# Design review: a minibinder against Nuclease PIN

This site on Nuclease PIN from Hyphomicrobiales posed a problem of mixed chemistry. Its largely helical surface set leucine, methionine and aromatic side chains beside lysines, glutamates and an arginine, so a binder had to cover oily patches while accommodating charges that are costly to remove from water. All structures and changes in binding described here were computed, not measured.

Target sequence: MMSIFRKLMPREDRFFDMFSKHSKTVVAAAYALDQLLKGNDVEKNCERIVTLEDEADDITRDVLLAVRRSFITPFDRGDIKDLIQSMDDSIDMMHKTVKTIRLFEQSSFDPLMQEMGSEIVKAANLVAEAIPLLDRLGANAQRLAAIAEEVTRVEGRSDELHDQGLKDLFLRHGASGNAMAYMIGSEIYGELEKVVDRFEDVANEISGILIENV

Starting binder sequence: QSKKEKKKKKEILDARMDYLQAVGPIFDRIMNPYFNDDDDSDDEDERKIKRLRRSGGDDEEVHKFTRKLLAKRFDAPEKAFQKRLEEIEKQ

Structure prediction before any mutation:
């Protein structure tokens, strides 16, 4: 009955439009982060991430309001809330990274940090590919599962880069006793790894939605 | 002499690890976002940084004060580490 009823009623395309706008904002922030880690226009790209995070927060708020006010939703309301919140957490973590960079006036970044930036872009693009596929969960279940597996592999690579980066920091700063430089670098490495963790959280939400609806 | 050199290297590594262990909680406390929600601090510098962060005012002032506070709190552990290195080198 509900399947037939949904065919006769206008679809609530507003949610998928909002998800898509949010994911594009997250991709733009990931590219800005990648550029700043390469040393390109660091302060300009920091400001761009701040602006994009504000935009993503507004979209998140709009999704949460729409969940409360909509009679019919495309899938479970709890899943919509969890999905948009996990997406927003990813750009929130990029913003936290920018706060650390600005706080300590960082303008150059380790080669391993730059590699982690590339992994962040990969994860953001995978999530952005997955979002429109949620419109047809059954038809897209195999591709969505493959995307989630790819995000897990990106997380594994990011975790390895994090471990390598901490080792390199320790060796580089240990002889000098420069604990402040070690703590700053360690914080940035941890924040970059956490950005990818937030994208893996999105992939896990998508996997949960698949299980419940396919 | 090889054994003595290996012992010195281990002692230096232990000193470095103790130093990082001393400064890590200092850094984490001040960098922790929940630090701003805790009003039970008796430290005037910590109360000042909390007020500056809550006001959302001049980011430059907040950043300068945060860096100065971290440098101040790292000073005693750094001096202890340097003293310990001097003692190890005398052996």
């Amino acid at each position: 009955m509900m399947s037939i009823f949904r065919k006769l009623m206008p679809r609530e395309d507003r949610f998928f439009d909002m998800f898509s706008k949010h994911s594009k904002t997250v991709v733009a922030a990931a590219y800005a982060l990648d550029q700043l880690l390469k040393g390109n226009d660091v302060e300009k790209n920091c400001e761009r991430i701040v602006t994009l995070e504000d935009e993503a927060d507004d979209i998140t708020r709009d999704v949460l309001l729409a969940v409360r006010r909509s009679f019919i939703t495309p899938f479970d309301r709890g899943d919509i809330k969890d999905l948009i919140q996990s997406m927003d957490d990813s750009i929130d973590m990029m913003h936290k990274t920018v706060k650390t960079i600005r706080l300590f006036e960082q303008s150059s970044f380790d080669p391993l940090m730059q590699e982690m930036g590339s992994e962040i872009v990969k994860a953001a693009n995978l999530v952005a590919e997955a979002i429109p596929l949620l419109d047809r969960l059954g038809a897209n279940a195999q591709r969505l599962a493959a995307i989630a597996e790819e995000v897990t592999r990106v997380e594994g690579r990011s975790d390895e880069l994090h471990d390598q980066g901490l080792k390199d920091l320790f060796l580089r700063h240990g002889a000098s006793g420069n604990a402040m430089a070690y703590m700053i670098g360690s914080e940035i490495y941890g924040e970059l790894e956490k950005v990818v963790d937030r994208f893996e959280d999105v992939a896990n939400e998508i996997s949960g939605i698949l299980i419940e609806n396919v | 002499q090889s054994k003595k050199e290996k012992k010195k290297k281990k002692e230096i590594l232990d000193a470095r690890m103790d130093y990082l262990q001393a400064v890590g909680p200092i850094f984490d406390r001040i960098m922790n976002p929940y630090f701003n929600d805790d009003d039970d601090s008796d430290d005037e510098d910590e109360r000042k940084i909390k007020r500056l962060r809550r006001s959302g005012g001049d980011d430059e002032e907040v950043h300068k004060f945060t860096r100065k506070l971290l440098a101040k709190r790292f000073d005693a552990p750094e001096k202890a580490f340097q003293k310990r290195l001097e003692e190890i080198e005398k052996q």

The starting binder used two helices. On helix 1, Leu13, Arg16, Met17 and Leu20 surrounded target Phe170, while Phe27 lay against target Phe104, Met183, Ile184 and Glu187. On helix 3, His63, Thr66, Arg67 and Leu70 covered target Arg102 to Glu105, and Phe74 met target Ala179, Met180 and Met183.

A script chose each step's mutations and applied them to the working design, the best so far. Only improvements were carried forward. Because mutations came in groups, explanations for individual residues are inferences.

## 1. R16M+H63Y+R67D

In the R16M+H63Y+R67D variant, the predicted interaction with the target was greatly weakened. Binder Arg16 had hydrogen-bonded to the backbone of target Phe170, and His63 had rested on target Arg102 and Leu103. Binder Arg67 had made a hydrogen bond to the target's Leu103 backbone and a salt bridge to its Glu105. The variant could not be placed reliably, but aspartate would probably repel that glutamate.

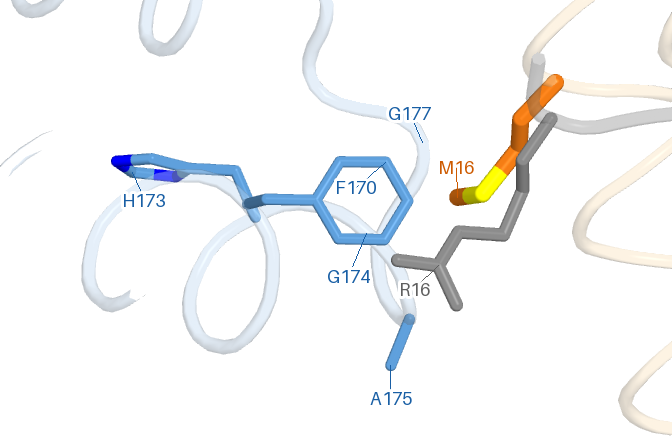
R16M laid onto the earlier design's pose near target Phe170 and Gly174, with the old side chain gray, the new one orange and target residues blue. These views use one predicted model apiece and draw its polar contacts as dashes; the text goes by what most predictions agree on, which may be fewer bonds.

## 2. M17Q+R67E+L70I

M17Q+R67E+L70I made the binder a far poorer partner for the target in the prediction. Binder Met17 had touched target Phe170, and Leu70 had bridged target Phe104 and Met180. No dependable complex emerged to show the new contacts. Charge reversal beside target Glu105 was again a plausible cause, although the other mutations could have disturbed nonpolar packing.

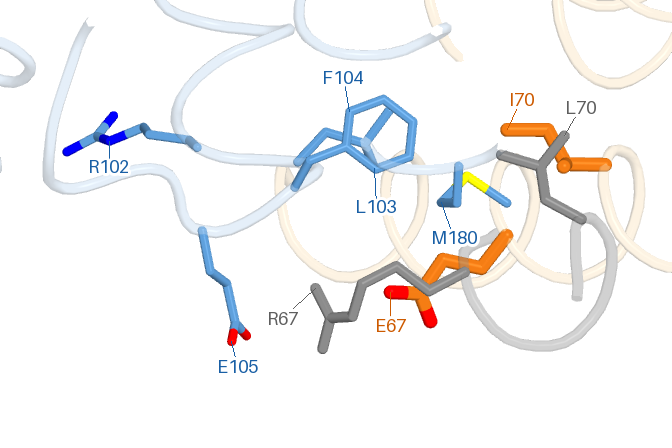
R67E and L70I with target Leu103, Phe104, Glu105 and Met180.

## 3. Y19L+L20F+L69V

Our model estimated that Y19L+L20F+L69V boosted binding, and this variant became the working design. Binder Phe20 kept leucine's contacts with target Phe170, Ala179 and Tyr182 and added Gly174, where the lack of a side chain can let a ring approach closely. Binder Leu19 stayed against target Gly177 and Ala179 without tyrosine's backbone hydrogen bond, and Val69 had no lasting target contact.

Elsewhere, binder Tyr34 gained target Leu103 and Phe35 gained target Lys96 and Lys99, while Arg16 lost its hydrogen bond to target Phe170. Broader packing may have outweighed the lost bonds.

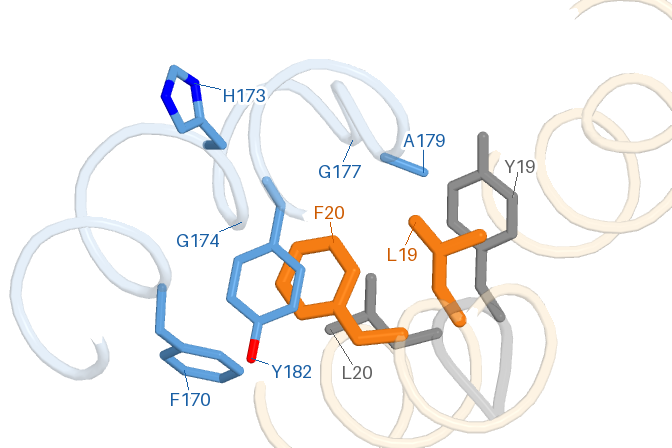
L20F and Y19L with target Phe170, Gly174, Gly177, Ala179 and Tyr182.

## 4. F27Y+R67P+E78N

With F27Y+R67P+E78N, the computed interaction was much weaker, and the binder's position was uncertain. Proline could not reproduce the polar contacts of binder Arg67 and may have distorted helix 3. Tyr27 added a hydroxyl to a ring with mostly nonpolar neighbours, while Asn78 replaced a glutamate that had bonded to the backbone of target Ala179.

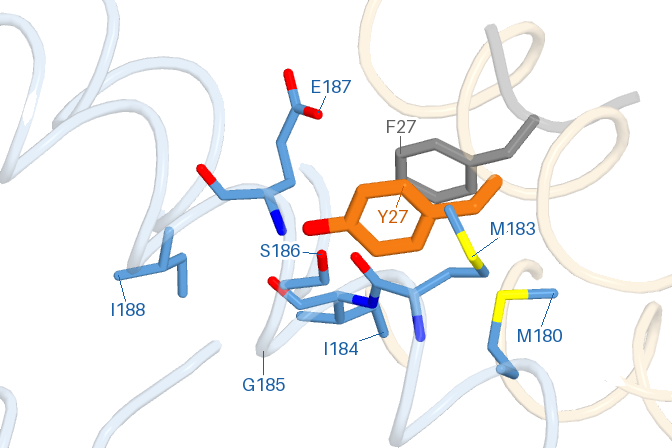
F27Y laid onto the earlier design's pose near target Met183, Ile184 and Glu187.

## 5. R16Q+Y34L+L70H

R16Q+Y34L+L70H was predicted to make the design bind far worse. Binder Gln16 retained arginine's hydrogen bond to the target Gly174 backbone, but Leu34 lost target Leu103. Binder His70 left target Phe104 and only grazed Met180, suggesting that a polar ring was a poor substitute for leucine between these oily side chains.

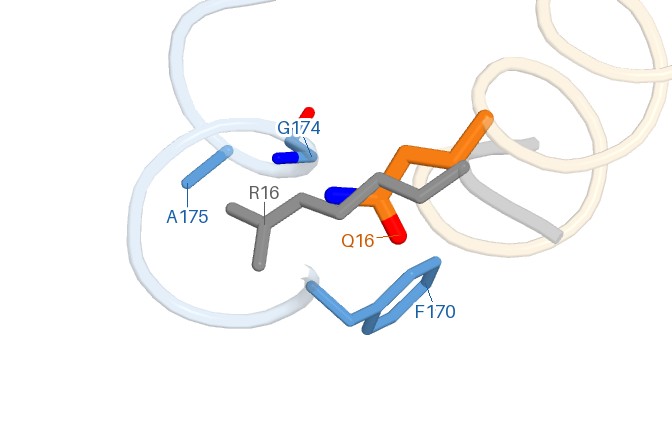
R16Q with target Phe170, Gly174 and Ala175.

## 6. Y34F+F35M+F74L

Our model estimated that Y34F+F35M+F74L diminished binding. Binder positions 34 and 35 no longer held target Leu103, Lys96 and Lys99, and Leu74 kept target Ala179 and Met180 but lost Met183. Binder Leu19 and Phe20 also slipped off target Ala179, so thinner packing across the site was a likely explanation.

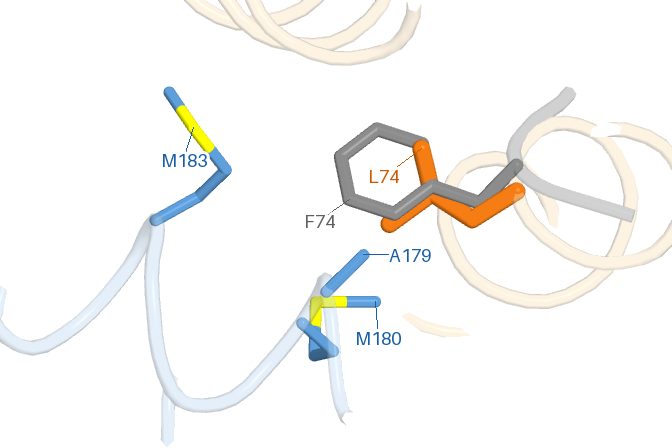
F74L with target Ala179, Met180 and Met183.

## 7. L13V+M17F+H63W

In the L13V+M17F+H63W variant, the modelled interaction was weakened. Binder Val13 and Phe17 only brushed target Phe170, which leucine and flexible methionine had apparently fitted better. Binder Trp63 kept histidine's partners, target Arg102 and Leu103, but binder Tyr34 and Phe35 lost their contacts.

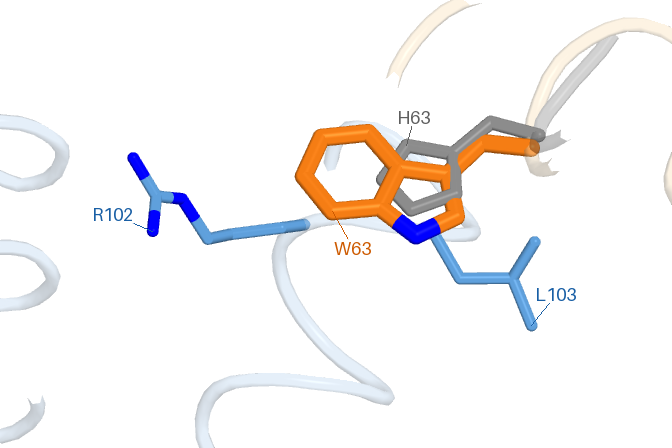
H63W with target Arg102 and Leu103.

## 8. F20I+P33A+L85K

F20I+P33A+L85K was predicted to make the design bind better, and all three mutations joined the working design. Binder Ile20 gave up target Gly174 but kept Phe170, Ala179 and Tyr182, while binder Phe27 gained target Met180. Positions 33 and 85 had no persistent target contact before or after. Replacing proline with alanine may have steadied helix 1, but the contacts alone did not clearly explain the gain.

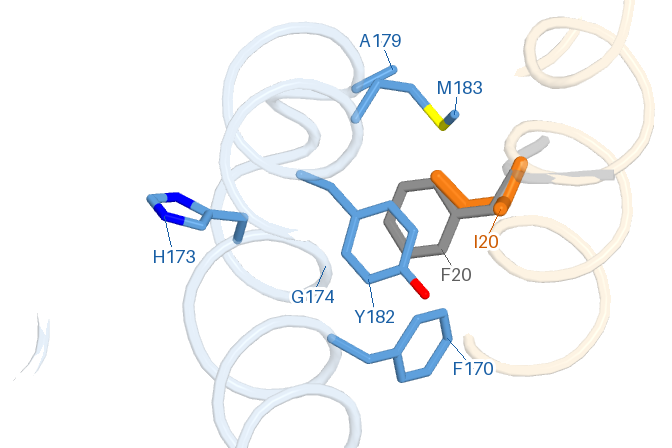
F20I with target Phe170, Gly174, Ala179 and Tyr182.

## 9. F27R+R67E+A71L

Our model estimated that F27R+R67E+A71L sharply diminished binding. Binder Arg27 formed a salt bridge with target Glu187 but gave up Phe104, Met180 and Ile184. Binder Glu67 lost arginine's backbone hydrogen bond and its pairing with target Glu105. The new salt bridge and closer packing of Leu71 against target Met180 apparently could not repay those losses.

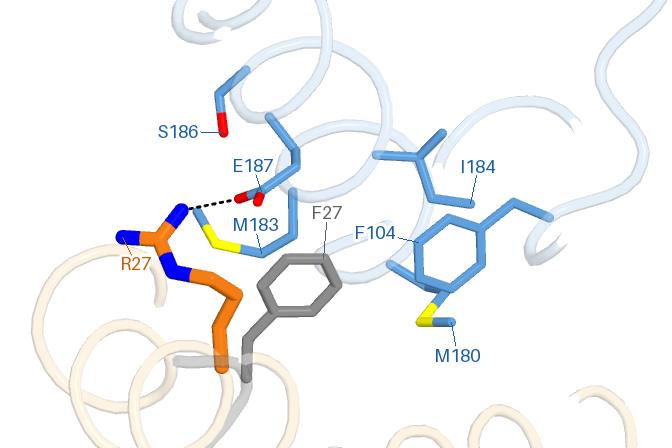
F27R with target Phe104, Met183, Ile184 and Glu187.

## 10. F35R+R67S+F81T

In the F35R+R67S+F81T variant, the predicted interaction was severely weakened, with no trustworthy arrangement of the complex. Binder Arg35 put a positive charge where phenylalanine had lain against target Lys96 and Lys99, and Ser67 could form no salt bridge with target Glu105. Binder Phe81 had only skimmed target Gly177, leaving little direct contact to lose.

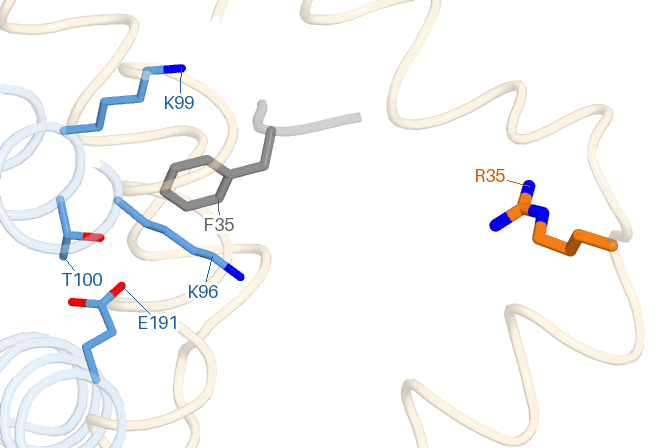
F35R laid onto the earlier design's pose near target Lys96, Lys99 and Glu191.

## 11. I20Y+M31Q+R67Q

I20Y+M31Q+R67Q made the design bind worse in the model. Binder Tyr20 added target Met183, while Gln31 exchanged target Leu103 for Glu187. Binder Gln67 preserved the hydrogen bond to the target Leu103 backbone but lost Phe104 and Glu105. This suggested that arginine's reach and charge mattered in addition to that bond.

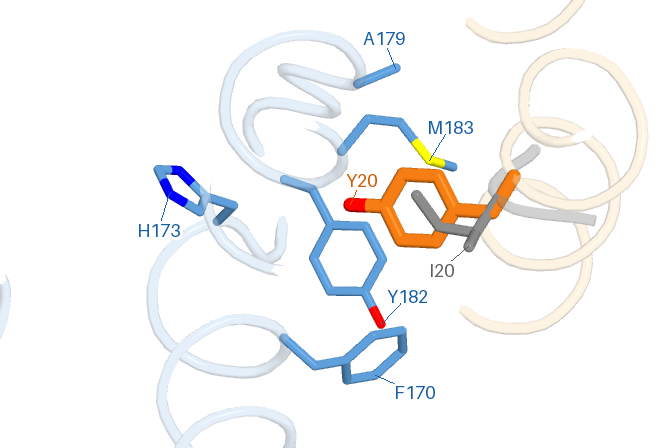
I20Y with target Phe170, Ala179, Tyr182 and Met183.

## 12. F27L+T66S+R67Y

By our model's estimate, F27L+T66S+R67Y greatly reduced binding. The smaller binder Leu27 lost target Met180 and Ile184, and Ser66 scarcely reached target Leu103, which threonine had contacted. Binder Tyr67 lay against target Phe104, Glu105 and Met180 without either of arginine's polar bonds. Packing alone seemed insufficient there.

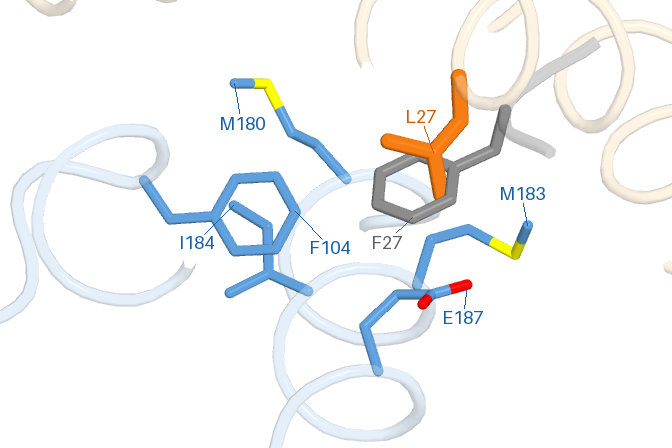
F27L with target Phe104, Met180, Met183 and Ile184.

## 13. F27K+F35W+F74Y

With F27K+F35W+F74Y, the computed interaction was weakened. Binder Trp35 and Tyr74 kept the partners of the phenylalanines they replaced. Lys27, like arginine earlier, paired with target Glu187 at the expense of Phe104, Met180 and Ile184. The decline was smaller than in step 9, perhaps because binder Arg67 remained and Glu78 and Lys85 gained hydrogen bonds to the target backbone.

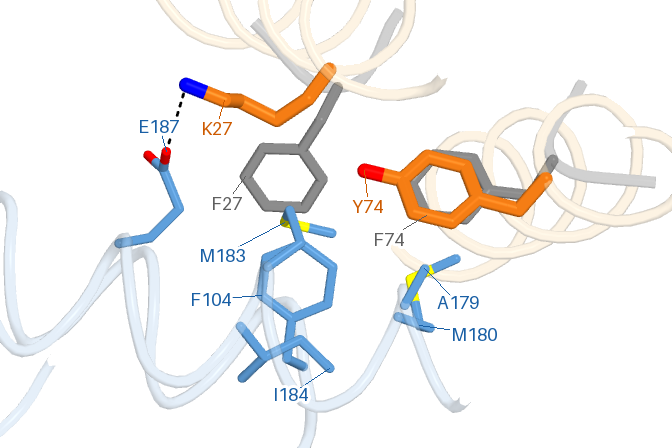
F27K and F74Y with target Phe104, Ala179, Met183 and Glu187.

## 14. I20F+F35V+F74L

I20F+F35V+F74L was predicted to make the design bind much worse. Binder Phe20 regained target Gly174 but lost Ala179, Val35 left target Lys96 and Lys99, and Leu74 held only target Met180. Since Phe20 had belonged to an earlier working design, the smaller side chains at 35 and 74 were the likelier causes.

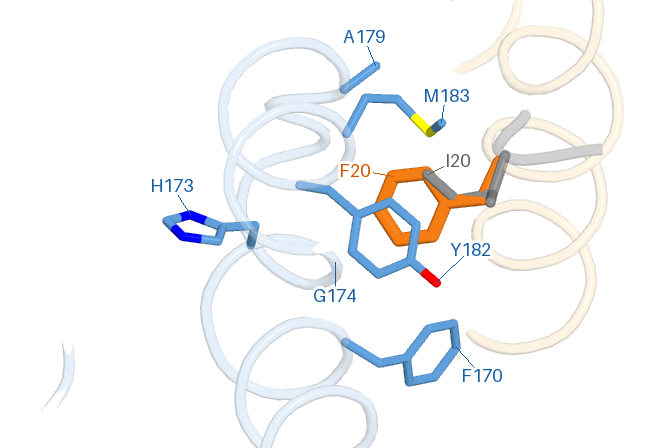
I20F with target Phe170, Gly174, Ala179 and Tyr182.

## 15. R16Q+H63L+F74V

Our model estimated that R16Q+H63L+F74V lowered binding. Binder Gln16 kept arginine's packing, with its backbone hydrogen bond moving from target Gly174 to Phe170. Binder Leu63 lost target Arg102, and Val74 lost target Ala179 and Met183. Like leucine, valine appeared too small to span the patch that Phe74 had covered.

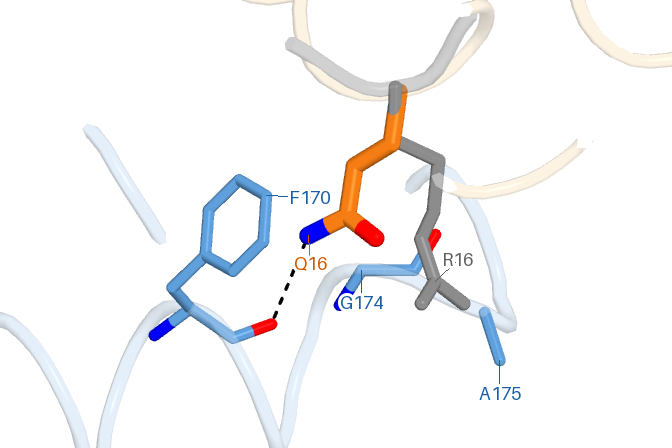
R16Q with target Phe170, Gly174 and Ala175.

## 16. F27V+M31F+R67K

In the F27V+M31F+R67K variant, the predicted interaction was far weaker. All three original binder residues had touched target Phe104, so the packing around that ring may have been disrupted. Lysine kept arginine's charge but lacked its flat, branched hydrogen-bonding group. Without a reliable structure, the new contacts remained unknown.

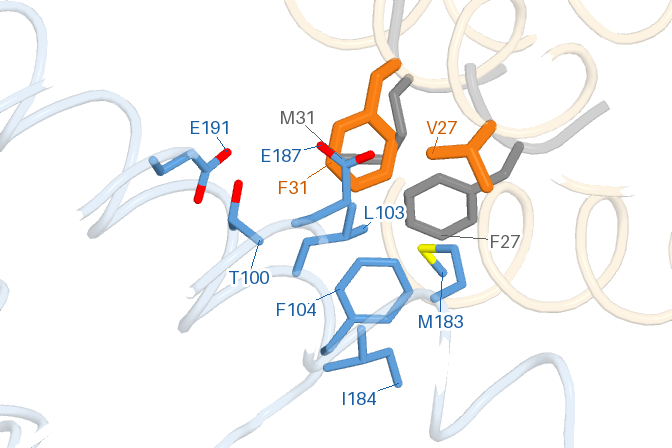
F27V and M31F with target Leu103, Phe104, Met183 and Glu187.

## 17. F27V+F35I+E78A

F27V+F35I+E78A made the design bind far worse in the prediction. Binder Ile35 still touched target Lys96 and Lys99, and Ala78 removed only marginal contacts. Val27, however, lost target Phe104, Met180 and Ile184, and binder Leu70 also lost target Met180. With Arg67 unchanged, the missing ring at position 27 was the most plausible cause.

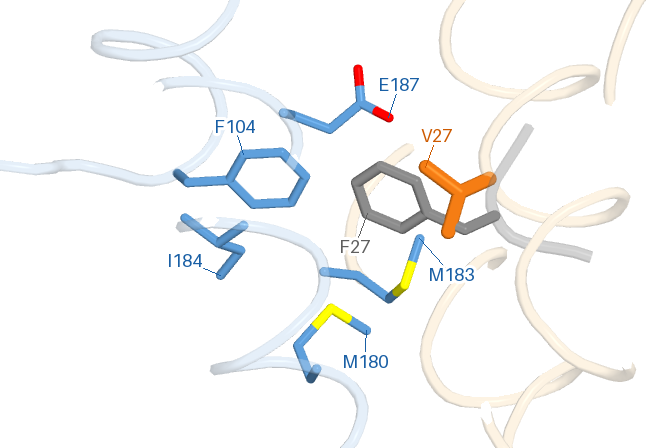
F27V with target Phe104, Met180, Met183 and Ile184.

## The final design

The best design overall came from step 8. It differed from the start by Y19L+L20I+P33A+L69V+L85K, was predicted to bind better, and had a confidently modelled interface.

Final binder sequence: QSKKEKKKKKEILDARMDLIQAVGPIFDRIMNAYFNDDDDSDDEDERKIKRLRRSGGDDEEVHKFTRKVLAKRFDAPEKAFQKRKEEIEKQ

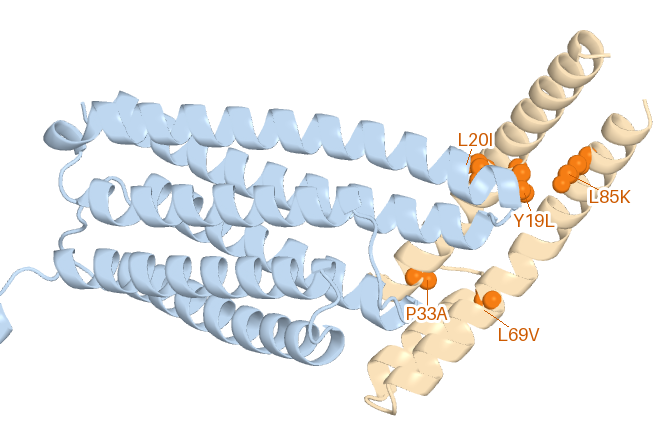
The whole final complex, with the target pale blue, the binder pale orange and side chains that differ from the start as orange spheres.

## What this target wants from a binder

The predictions favored broad nonpolar coverage, apparently anchored by binder Phe27 and Arg67. Phenylalanine spanned target Phe104, Met180, Met183 and Ile184, while arginine combined packing against target Phe104 with bonds to the Leu103 backbone and Glu105. Every variant replacing either fared worse, though neither was changed alone.

Around them, the predictions favored Leu13, Met17 and a hydrophobic residue such as Ile20 against target Phe170, with Leu19 on target Ala179. They also favored Leu70 and Phe74 over target Met180, Met31 and Tyr34 beside target Leu103, and an aromatic ring at 35 along target Lys96 and Lys99.

The same results argued against an acid facing target Glu105, a positive charge facing those lysines, a polar residue at binder position 70, and smaller side chains at 27, 35 or 74. They also argued against trading the ring of binder Phe27 for a salt bridge to target Glu187.